The target was an HTH hxlR-type domain-containing protein from bacteria.

Target sequence: MGKRKENSTNMLNEKTLMECELLYAVCKIGGRWKLLILCKLENGKLRFSEIKRIIPQITERMLALQLRELEKDGLVKRTVYAEVPPRVDYELTDISKELIPVWRQLEDWAVKHKKSVAE

Starting nanobody, numbered sequentially along the chain: AVQLQASGGGFVQPGGSLRLSCAASGFTSSLEFMGWFRQAPGKEREFVSAIYLGDGGTYYADSVKGRFTISRDNSKNTVYLQMNSLRAEDTATYYCAATGEGWGFDEEDVKYWGQGTQVTVSS

The two are predicted to dock like this:
Amino acid sequence: MGKRKENSTNMLNEKTLMECELLYAVCKIGGRWKLLILCKLENGKLRFSEIKRIIPQITERMLALQLRELEKDGLVKRTVYAEVPPRVDYELTDISKELIPVWRQLEDWAVKHKKSVAE
Amino acid sequence: AVQLQASGGGFVQPGGSLRLSCAASGFTSSLEFMGWFRQAPGKEREFVSAIYLGDGGTYYADSVKGRFTISRDNSKNTVYLQMNSLRAEDTATYYCAATGEGWGFDEEDVKYWGQGTQVTVSS
Repeated sequence: MGKRKENSTNMLNEKTLMECELLYAVCKIGGRWKLLILCKLENGKLRFSEIKRIIPQITERMLALQLRELEKDGLVKRTVYAEVPPRVDYELTDISKELIPVWRQLEDWAVKHKKSVAE
Repeated sequence: AVQLQASGGGFVQPGGSLRLSCAASGFTSSLEFMGWFRQAPGKEREFVSAIYLGDGGTYYADSVKGRFTISRDNSKNTVYLQMNSLRAEDTATYYCAATGEGWGFDEEDVKYWGQGTQVTVSS
């Protein structure tokens, strides 16, 4: 959150984020990949390789980074199974499942916006 | 990139012991699992043991559990496989393996393979 301790906005960051819920949400799920990854996990657990296969445009390094941030923020649960050999998968947390209707509305808006720009 | 160098193989009589080591070099901060597979002539490569570099959790194939112990040094760049009570069926080429962040340790997950080191158990 506080990446800058250096300019006019940096110490406002923590307090401003606490007071602006939309900015908080953008900081947690914004960017090119995070909502896309969350969407792909809607129907259940996936292994890293399975996520990569259904989002082929993301690099392995970027996917690993995004999943680590989503886990840190409590939006994805990473499980290391005591199987032999060990298996790792990812799934939505309960709080991130509450985003499902939210991104459905975002998708609906995107359809409308695409039509308005095409016309 | 990560490079893995396996060593410690050799000839041993049944009941004997060997210690394999695998040193990792290069971009090692990205690794999450390190471990060992083995392949006997004419057989498929099989999982032997792995260690999770995060919490140090260890995993063993049923055929080696209780006889083999995987460990790492404090630098976390080298893992060891202590092989005790060796049997003829442990004869194989042993391959050090590593996977990156986010991956498990199935053979298909392995991103980095070392050169094999031969272990021969024979009277």

All structures and changes in binding described here were computed, not measured.

## Positions 52 and 106

Glutamine in place of the nanobody's Tyr52 in CDR2, with leucine in place of Asp106 in CDR3, was expected to enhance affinity. Tyr52 had hydrogen-bonded to target Arg78, which glutamine only grazed. Leucine exchanged a salt bridge with target Arg47 for packing against Arg47, Pro85 and Arg87, plausibly using the nonpolar stems of the arginines. Neither replacement could be credited alone, and both entered the working design.

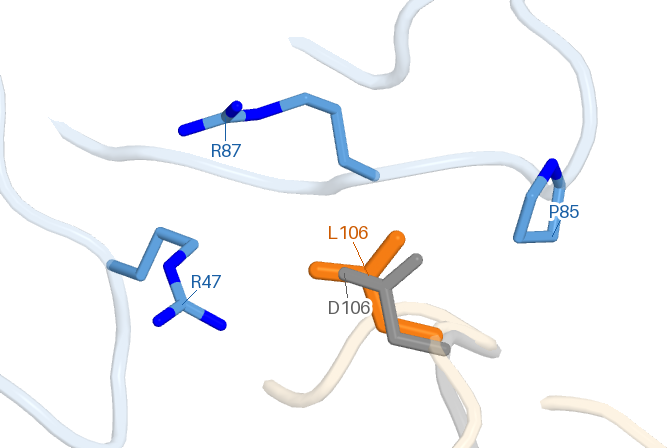
Leucine in place of Asp106, with the old side chain gray, the new one orange, and target Arg47, Pro85 and Arg87 blue. Each close-up shows one of several predicted models, with close polar atoms joined by dashes; the discussion ignores those that don't recur across predictions.

## Position 101

Proline in place of Glu101 in CDR3 left predicted affinity about level with the working design. Glutamate had rested against target Ala64 and paired with Arg68, whereas proline merely brushed Phe48 and Ala64. Binder Leu106 also lost its packing on target Arg47. The salt bridge appeared dispensable, but glutamate was retained.

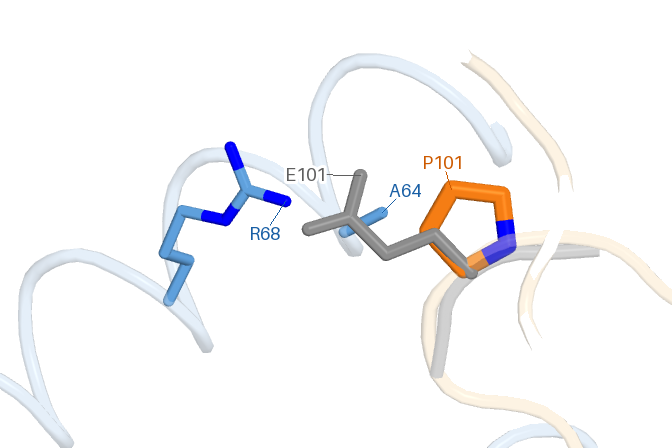
Proline in place of Glu101, beside target Ala64 and Arg68.

## Position 104

With aspartate in place of Gly104 in CDR3, predicted affinity rose. Glycine had scarcely reached target Pro86 and Val88; aspartate packed against Arg87 and Val88 and formed a salt bridge with Arg47. A short acidic side chain seemed well suited to this underused, arginine-flanked space, and it was carried forward.

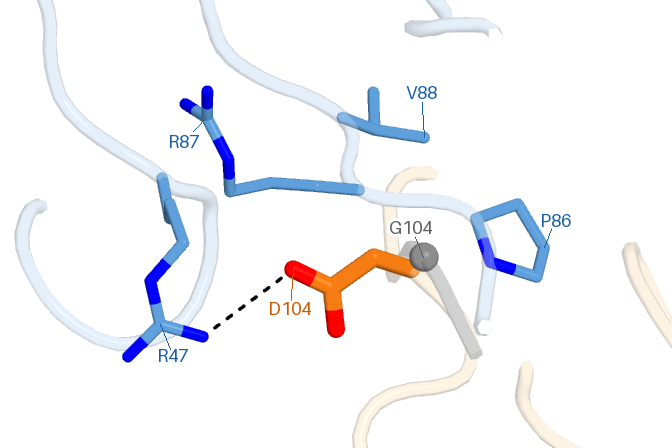
Aspartate in place of Gly104, among target Arg47, Pro86, Arg87 and Val88.

## Positions 106 and 109

Lysine in place of Leu106 and tyrosine in place of Asp109, both in CDR3, were expected to reduce affinity greatly. Lysine brought a positive charge near target Arg47, while tyrosine gave up a salt bridge with that arginine to pack against and hydrogen-bond with Ser49. Among gains and losses elsewhere, binder Gly102 lost its hydrogen bond to target Tyr90. Poorer charge matching around Arg47 was a likely cause, and the pair was discarded.

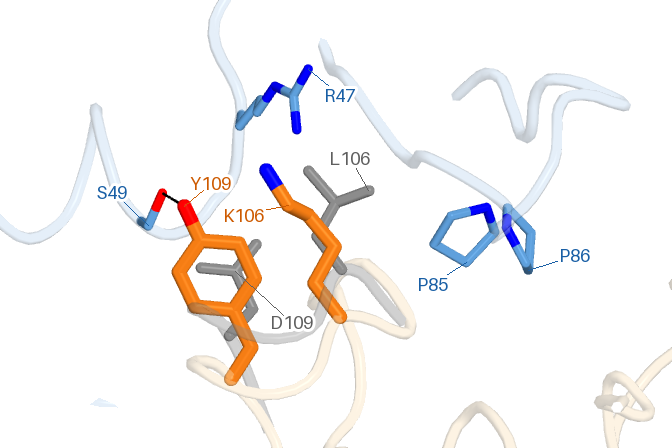
Lysine in place of Leu106 and tyrosine in place of Asp109, near target Arg47 and Ser49.

## Position 108

When tyrosine stood in place of Glu108 in CDR3, predicted affinity fell. A salt bridge with target Arg47 gave way to a glancing contact. The cost may have lain in accommodating a bulky ring with little to pack against, rather than simply in the missing charge. Glutamate stayed.

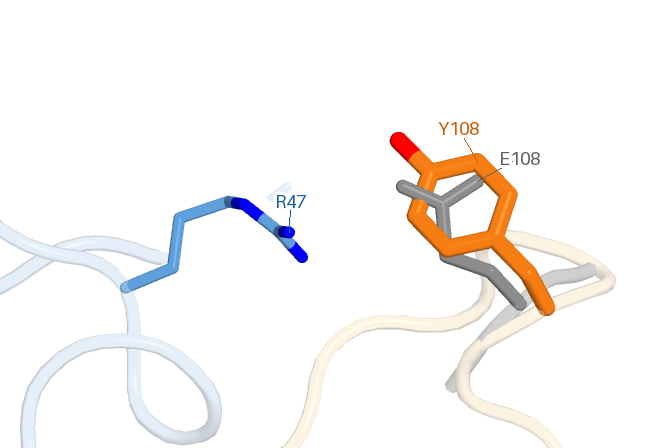
Tyrosine in place of Glu108, beside target Arg47.

## Position 104 again

Glutamine in place of Asp104 sharply lowered predicted affinity. Aspartate had paired with target Arg47 and lain against Arg87 and Val88, but the variant could not be placed reliably on the target. Its longer, neutral side chain may have fitted poorly, although there were no dependable contacts to confirm this.

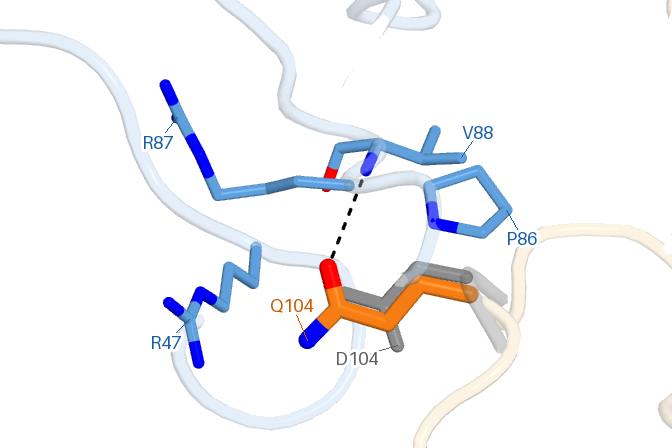
Glutamine in place of Asp104, with target Arg47, Pro86, Arg87 and Val88.

## Position 103

Serine in place of Trp103 in CDR3 was expected to enhance affinity. Tryptophan had spread over target Phe48, Ser49 and Glu60, while serine touched only Phe48. Its neighbors gained, however: Asp104 hydrogen-bonded to the backbone of target Val88, Leu106 packed against target Arg87, and Asp109 hydrogen-bonded to target Ser49. Removing the large ring probably let the loop settle more closely. Serine joined the working design.

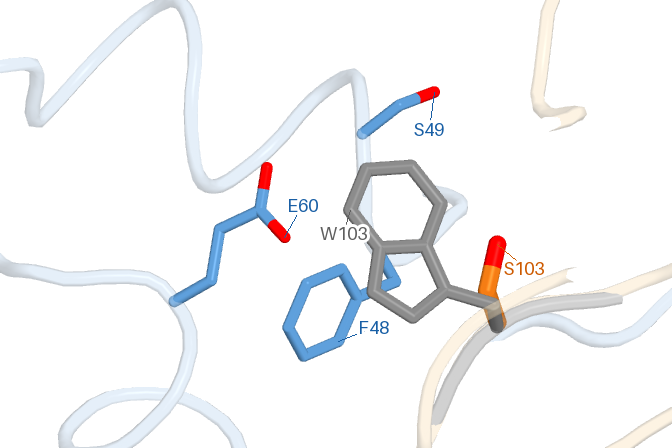
Serine in place of Trp103, with target Phe48, Ser49 and Glu60.

## Position 50

With proline in place of Ala50 in CDR2, predicted affinity fell steeply. Both residues lay against target Pro86, and the only contact lost was between binder Leu106 and target Arg87, which hardly explained so large an effect. Proline restricts the backbone and lacks an amide hydrogen, so it may have strained the nanobody itself. Alanine was kept.

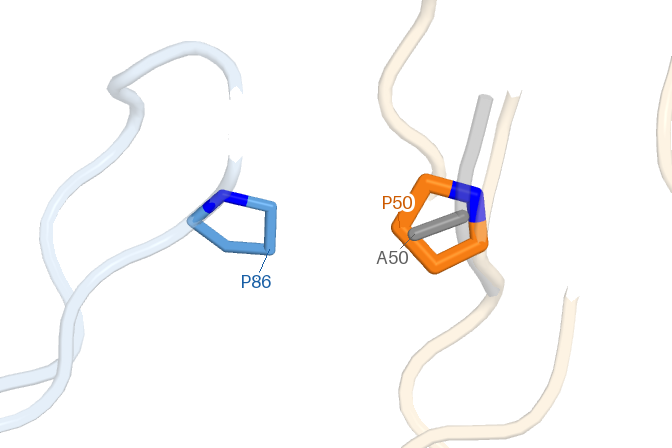
Proline in place of Ala50, beside target Pro86.

## Positions 52 and 104

A variant with leucine in place of Gln52 and glycine in place of Asp104 had lower predicted affinity. Leucine lost glutamine's faint contacts with target Arg78 and Val80. Glycine surrendered the packing on target Arg87 and Val88 and the hydrogen bond to the Val88 backbone, and binder Asp109 lost its bond to target Ser49. This variant alone could not apportion the cost, and neither replacement was adopted.

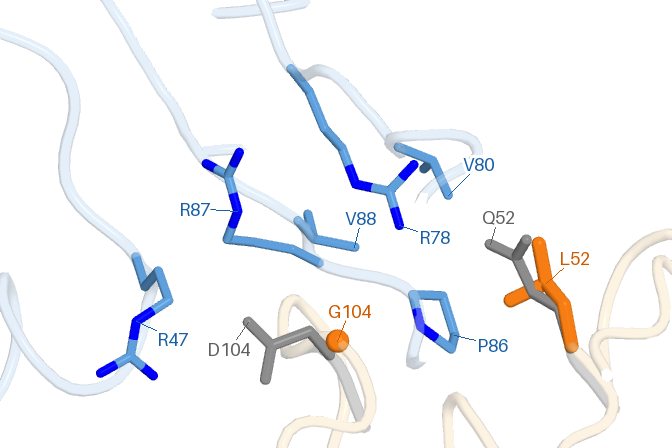
Leucine in place of Gln52 and glycine in place of Asp104, with target Arg78, Val80, Arg87 and Val88.

## Position 101 again

Tyrosine in place of Glu101 was expected to reduce affinity. It still met target Ala64, and it packed against Arg68 where glutamate had made a salt bridge. Because proline had lost that bridge without evident cost, the ring's bulk seemed the likelier difficulty.

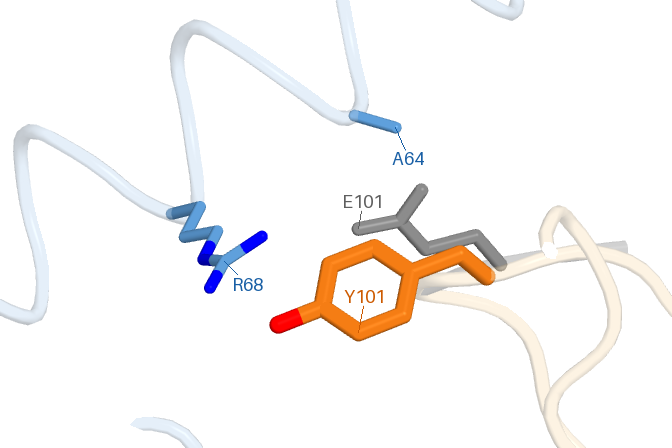
Tyrosine in place of Glu101, beside target Ala64 and Arg68.

## Position 54

Serine in place of Gly54 in CDR2 left predicted affinity essentially unchanged. Neither residue made lasting contact with the target, so the added hydroxyl presumably had no partner there. The working design kept glycine.

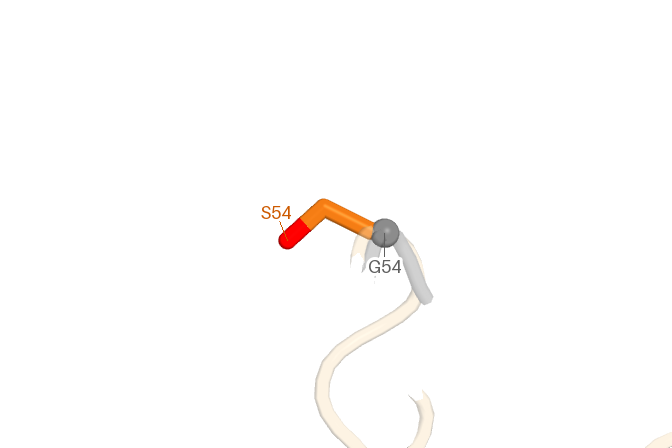
Serine in place of Gly54, with no target residue close enough to be drawn.

## Position 103 again

With leucine in place of Ser103, predicted affinity fell. Leucine met target Phe48 as serine had, but binder Asp104 lost its hydrogen bond to the backbone of target Val88. That bond had also been absent with tryptophan, suggesting that bulk here hindered the neighboring aspartate, even when the side chain suited an aromatic partner.

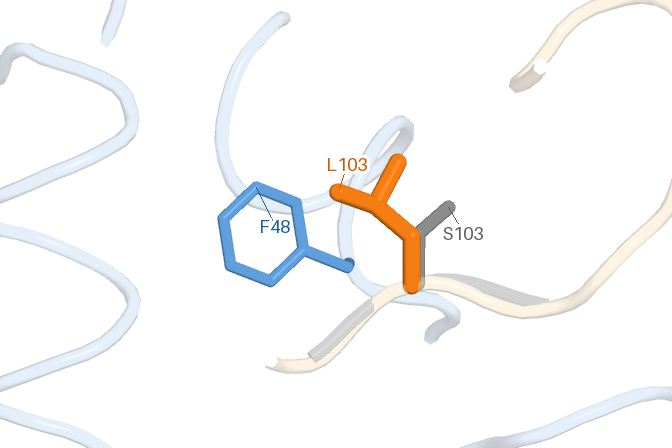
Leucine in place of Ser103, beside target Phe48.

## Leucine at position 104

Leucine in place of Asp104 was expected to reduce affinity severely. Aspartate had packed against target Arg87 and Val88, whereas no trustworthy bound arrangement emerged for the variant. Leucine roughly resembles aspartate in shape but cannot hydrogen-bond through its side chain, which pointed to a need for polarity as well as fit.

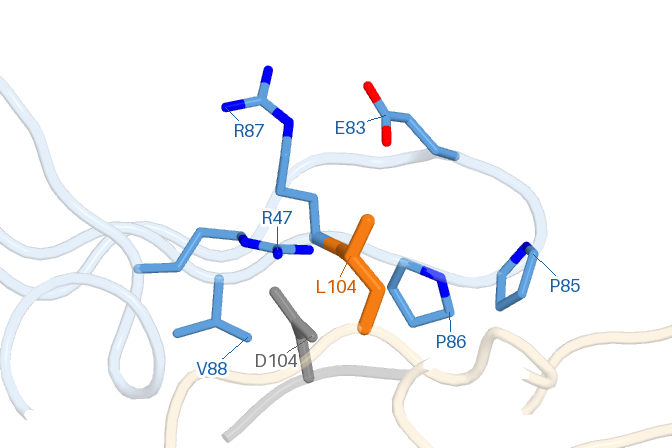
Leucine in place of Asp104, with target Arg47, Glu83 and Pro85 through Val88.

## Glycine at position 104

Glycine in place of Asp104, this time alone, lowered predicted affinity. Aspartate's packing and hydrogen bond dwindled to light contact with target Pro86 and Val88. Binder Phe33 also lost its packing on target Val88, and new packing of binder Glu108 on target Arg47 did not compensate. Leaving the site empty was apparently less damaging than filling it with glutamine or leucine.

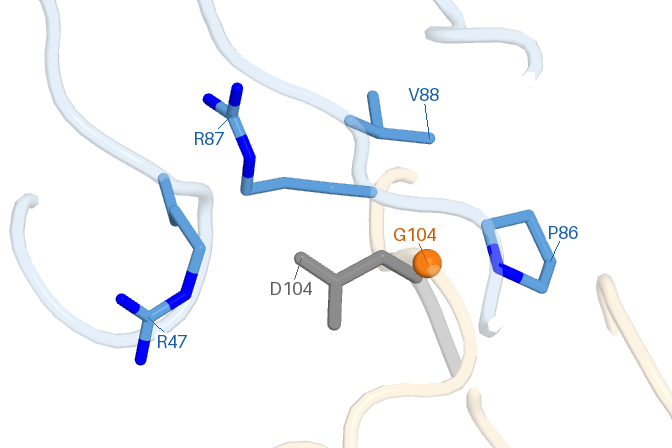
Glycine in place of Asp104, among target Arg47, Pro86, Arg87 and Val88.

## Positions 101 and 102

Aspartate in place of Glu101, together with valine in place of Gly102 in CDR3, was expected to reduce affinity. Aspartate preserved the salt bridge with target Arg68 and added a backbone hydrogen bond to Arg78. Valine kept the backbone bond to target Tyr90 and packed against Phe48, Ala64 and Arg68. Binder Glu32, however, lost its salt bridge with target Arg78. That loss or strain in the loop may have outweighed the gains, though neither replacement could be singled out.

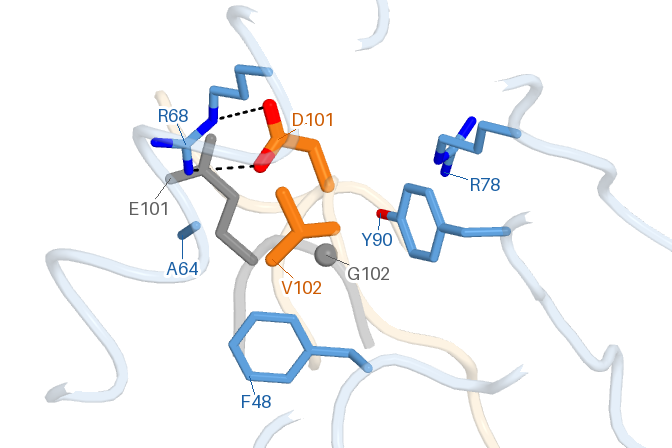
Aspartate in place of Glu101 and valine in place of Gly102, with target Phe48, Ala64, Arg68, Arg78 and Tyr90.

## Position 108 again

With glutamine in place of Glu108, predicted affinity held roughly steady. The salt bridge with target Arg47 faded to a marginal contact, just as it had with tyrosine. This supported the inference that the ring, more than the lost charge, had caused the earlier fall. Glutamate remained.

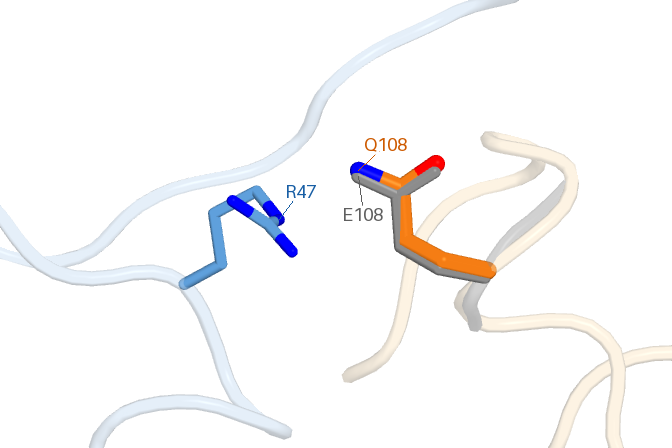
Glutamine in place of Glu108, beside target Arg47.

## Positions 104 and 105

Tryptophan in place of Asp104 and isoleucine in place of Phe105 in CDR3 brought a large fall in predicted affinity. Asp104 had hydrogen-bonded to target Val88, and Phe105 had held target Pro86 through packing and a hydrogen bond between backbones. The variant's position on the target was too uncertain to assign contacts. Crowding at 104 was plausible, but the effect of isoleucine was not isolated.

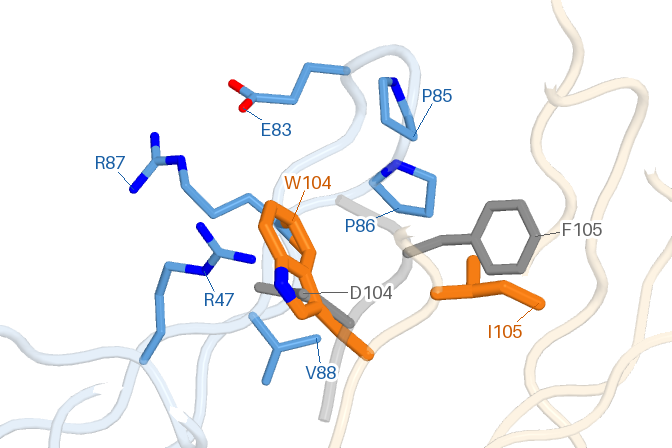
Tryptophan in place of Asp104 and isoleucine in place of Phe105, with target Arg47, Glu83 and Pro85 through Val88.

## What the predictions favored

The best design carried Gln52, Ser103, Asp104 and Leu106. Its interface was modelled with confidence, and its predicted affinity stood far above that of the starting nanobody.

Final sequence: AVQLQASGGGFVQPGGSLRLSCAASGFTSSLEFMGWFRQAPGKEREFVSAIQLGDGGTYYADSVKGRFTISRDNSKNTVYLQMNSLRAEDTATYYCAATGEGSDFLEEDVKYWGQGTQVTVSS

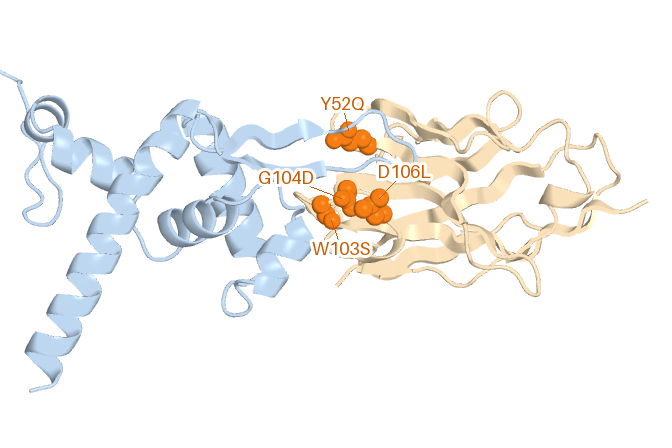
The final complex, with the target pale blue, the binder pale orange and side chains that differ from the start as orange spheres.

The predictions favored a binder that gripped the target's proline-rich stretch from Val84 to Val88. The nanobody's Phe33, Phe47, Tyr59 and Phe105 supplied aromatic surfaces there, alongside the small Ala50. Within CDR3, the preferred pattern was a small serine at 103 followed by aspartate at 104, which hydrogen-bonded to the target backbone and outperformed every alternative tried. Backbone hydrogen bonds from Gly102 and Phe105 flanked this pair. Nonpolar Leu106 lay against target arginines, although its benefit was seen only together with Gln52.

Around this core, the favored design matched the target's charges: binder Glu32 with target Arg78, Glu101 with Arg68, Glu108 and Asp109 with Arg47, and Lys111 with Glu60. The bridges from 101 and 108 each appeared expendable. The predictions disfavored tyrosine at either of those positions, bulk at 103, proline at 50, loss of Asp104, and the paired replacements that made the surface facing target Arg47 more positive. Extra contacts from one side chain did not reliably raise predicted affinity when other binder residues lost theirs.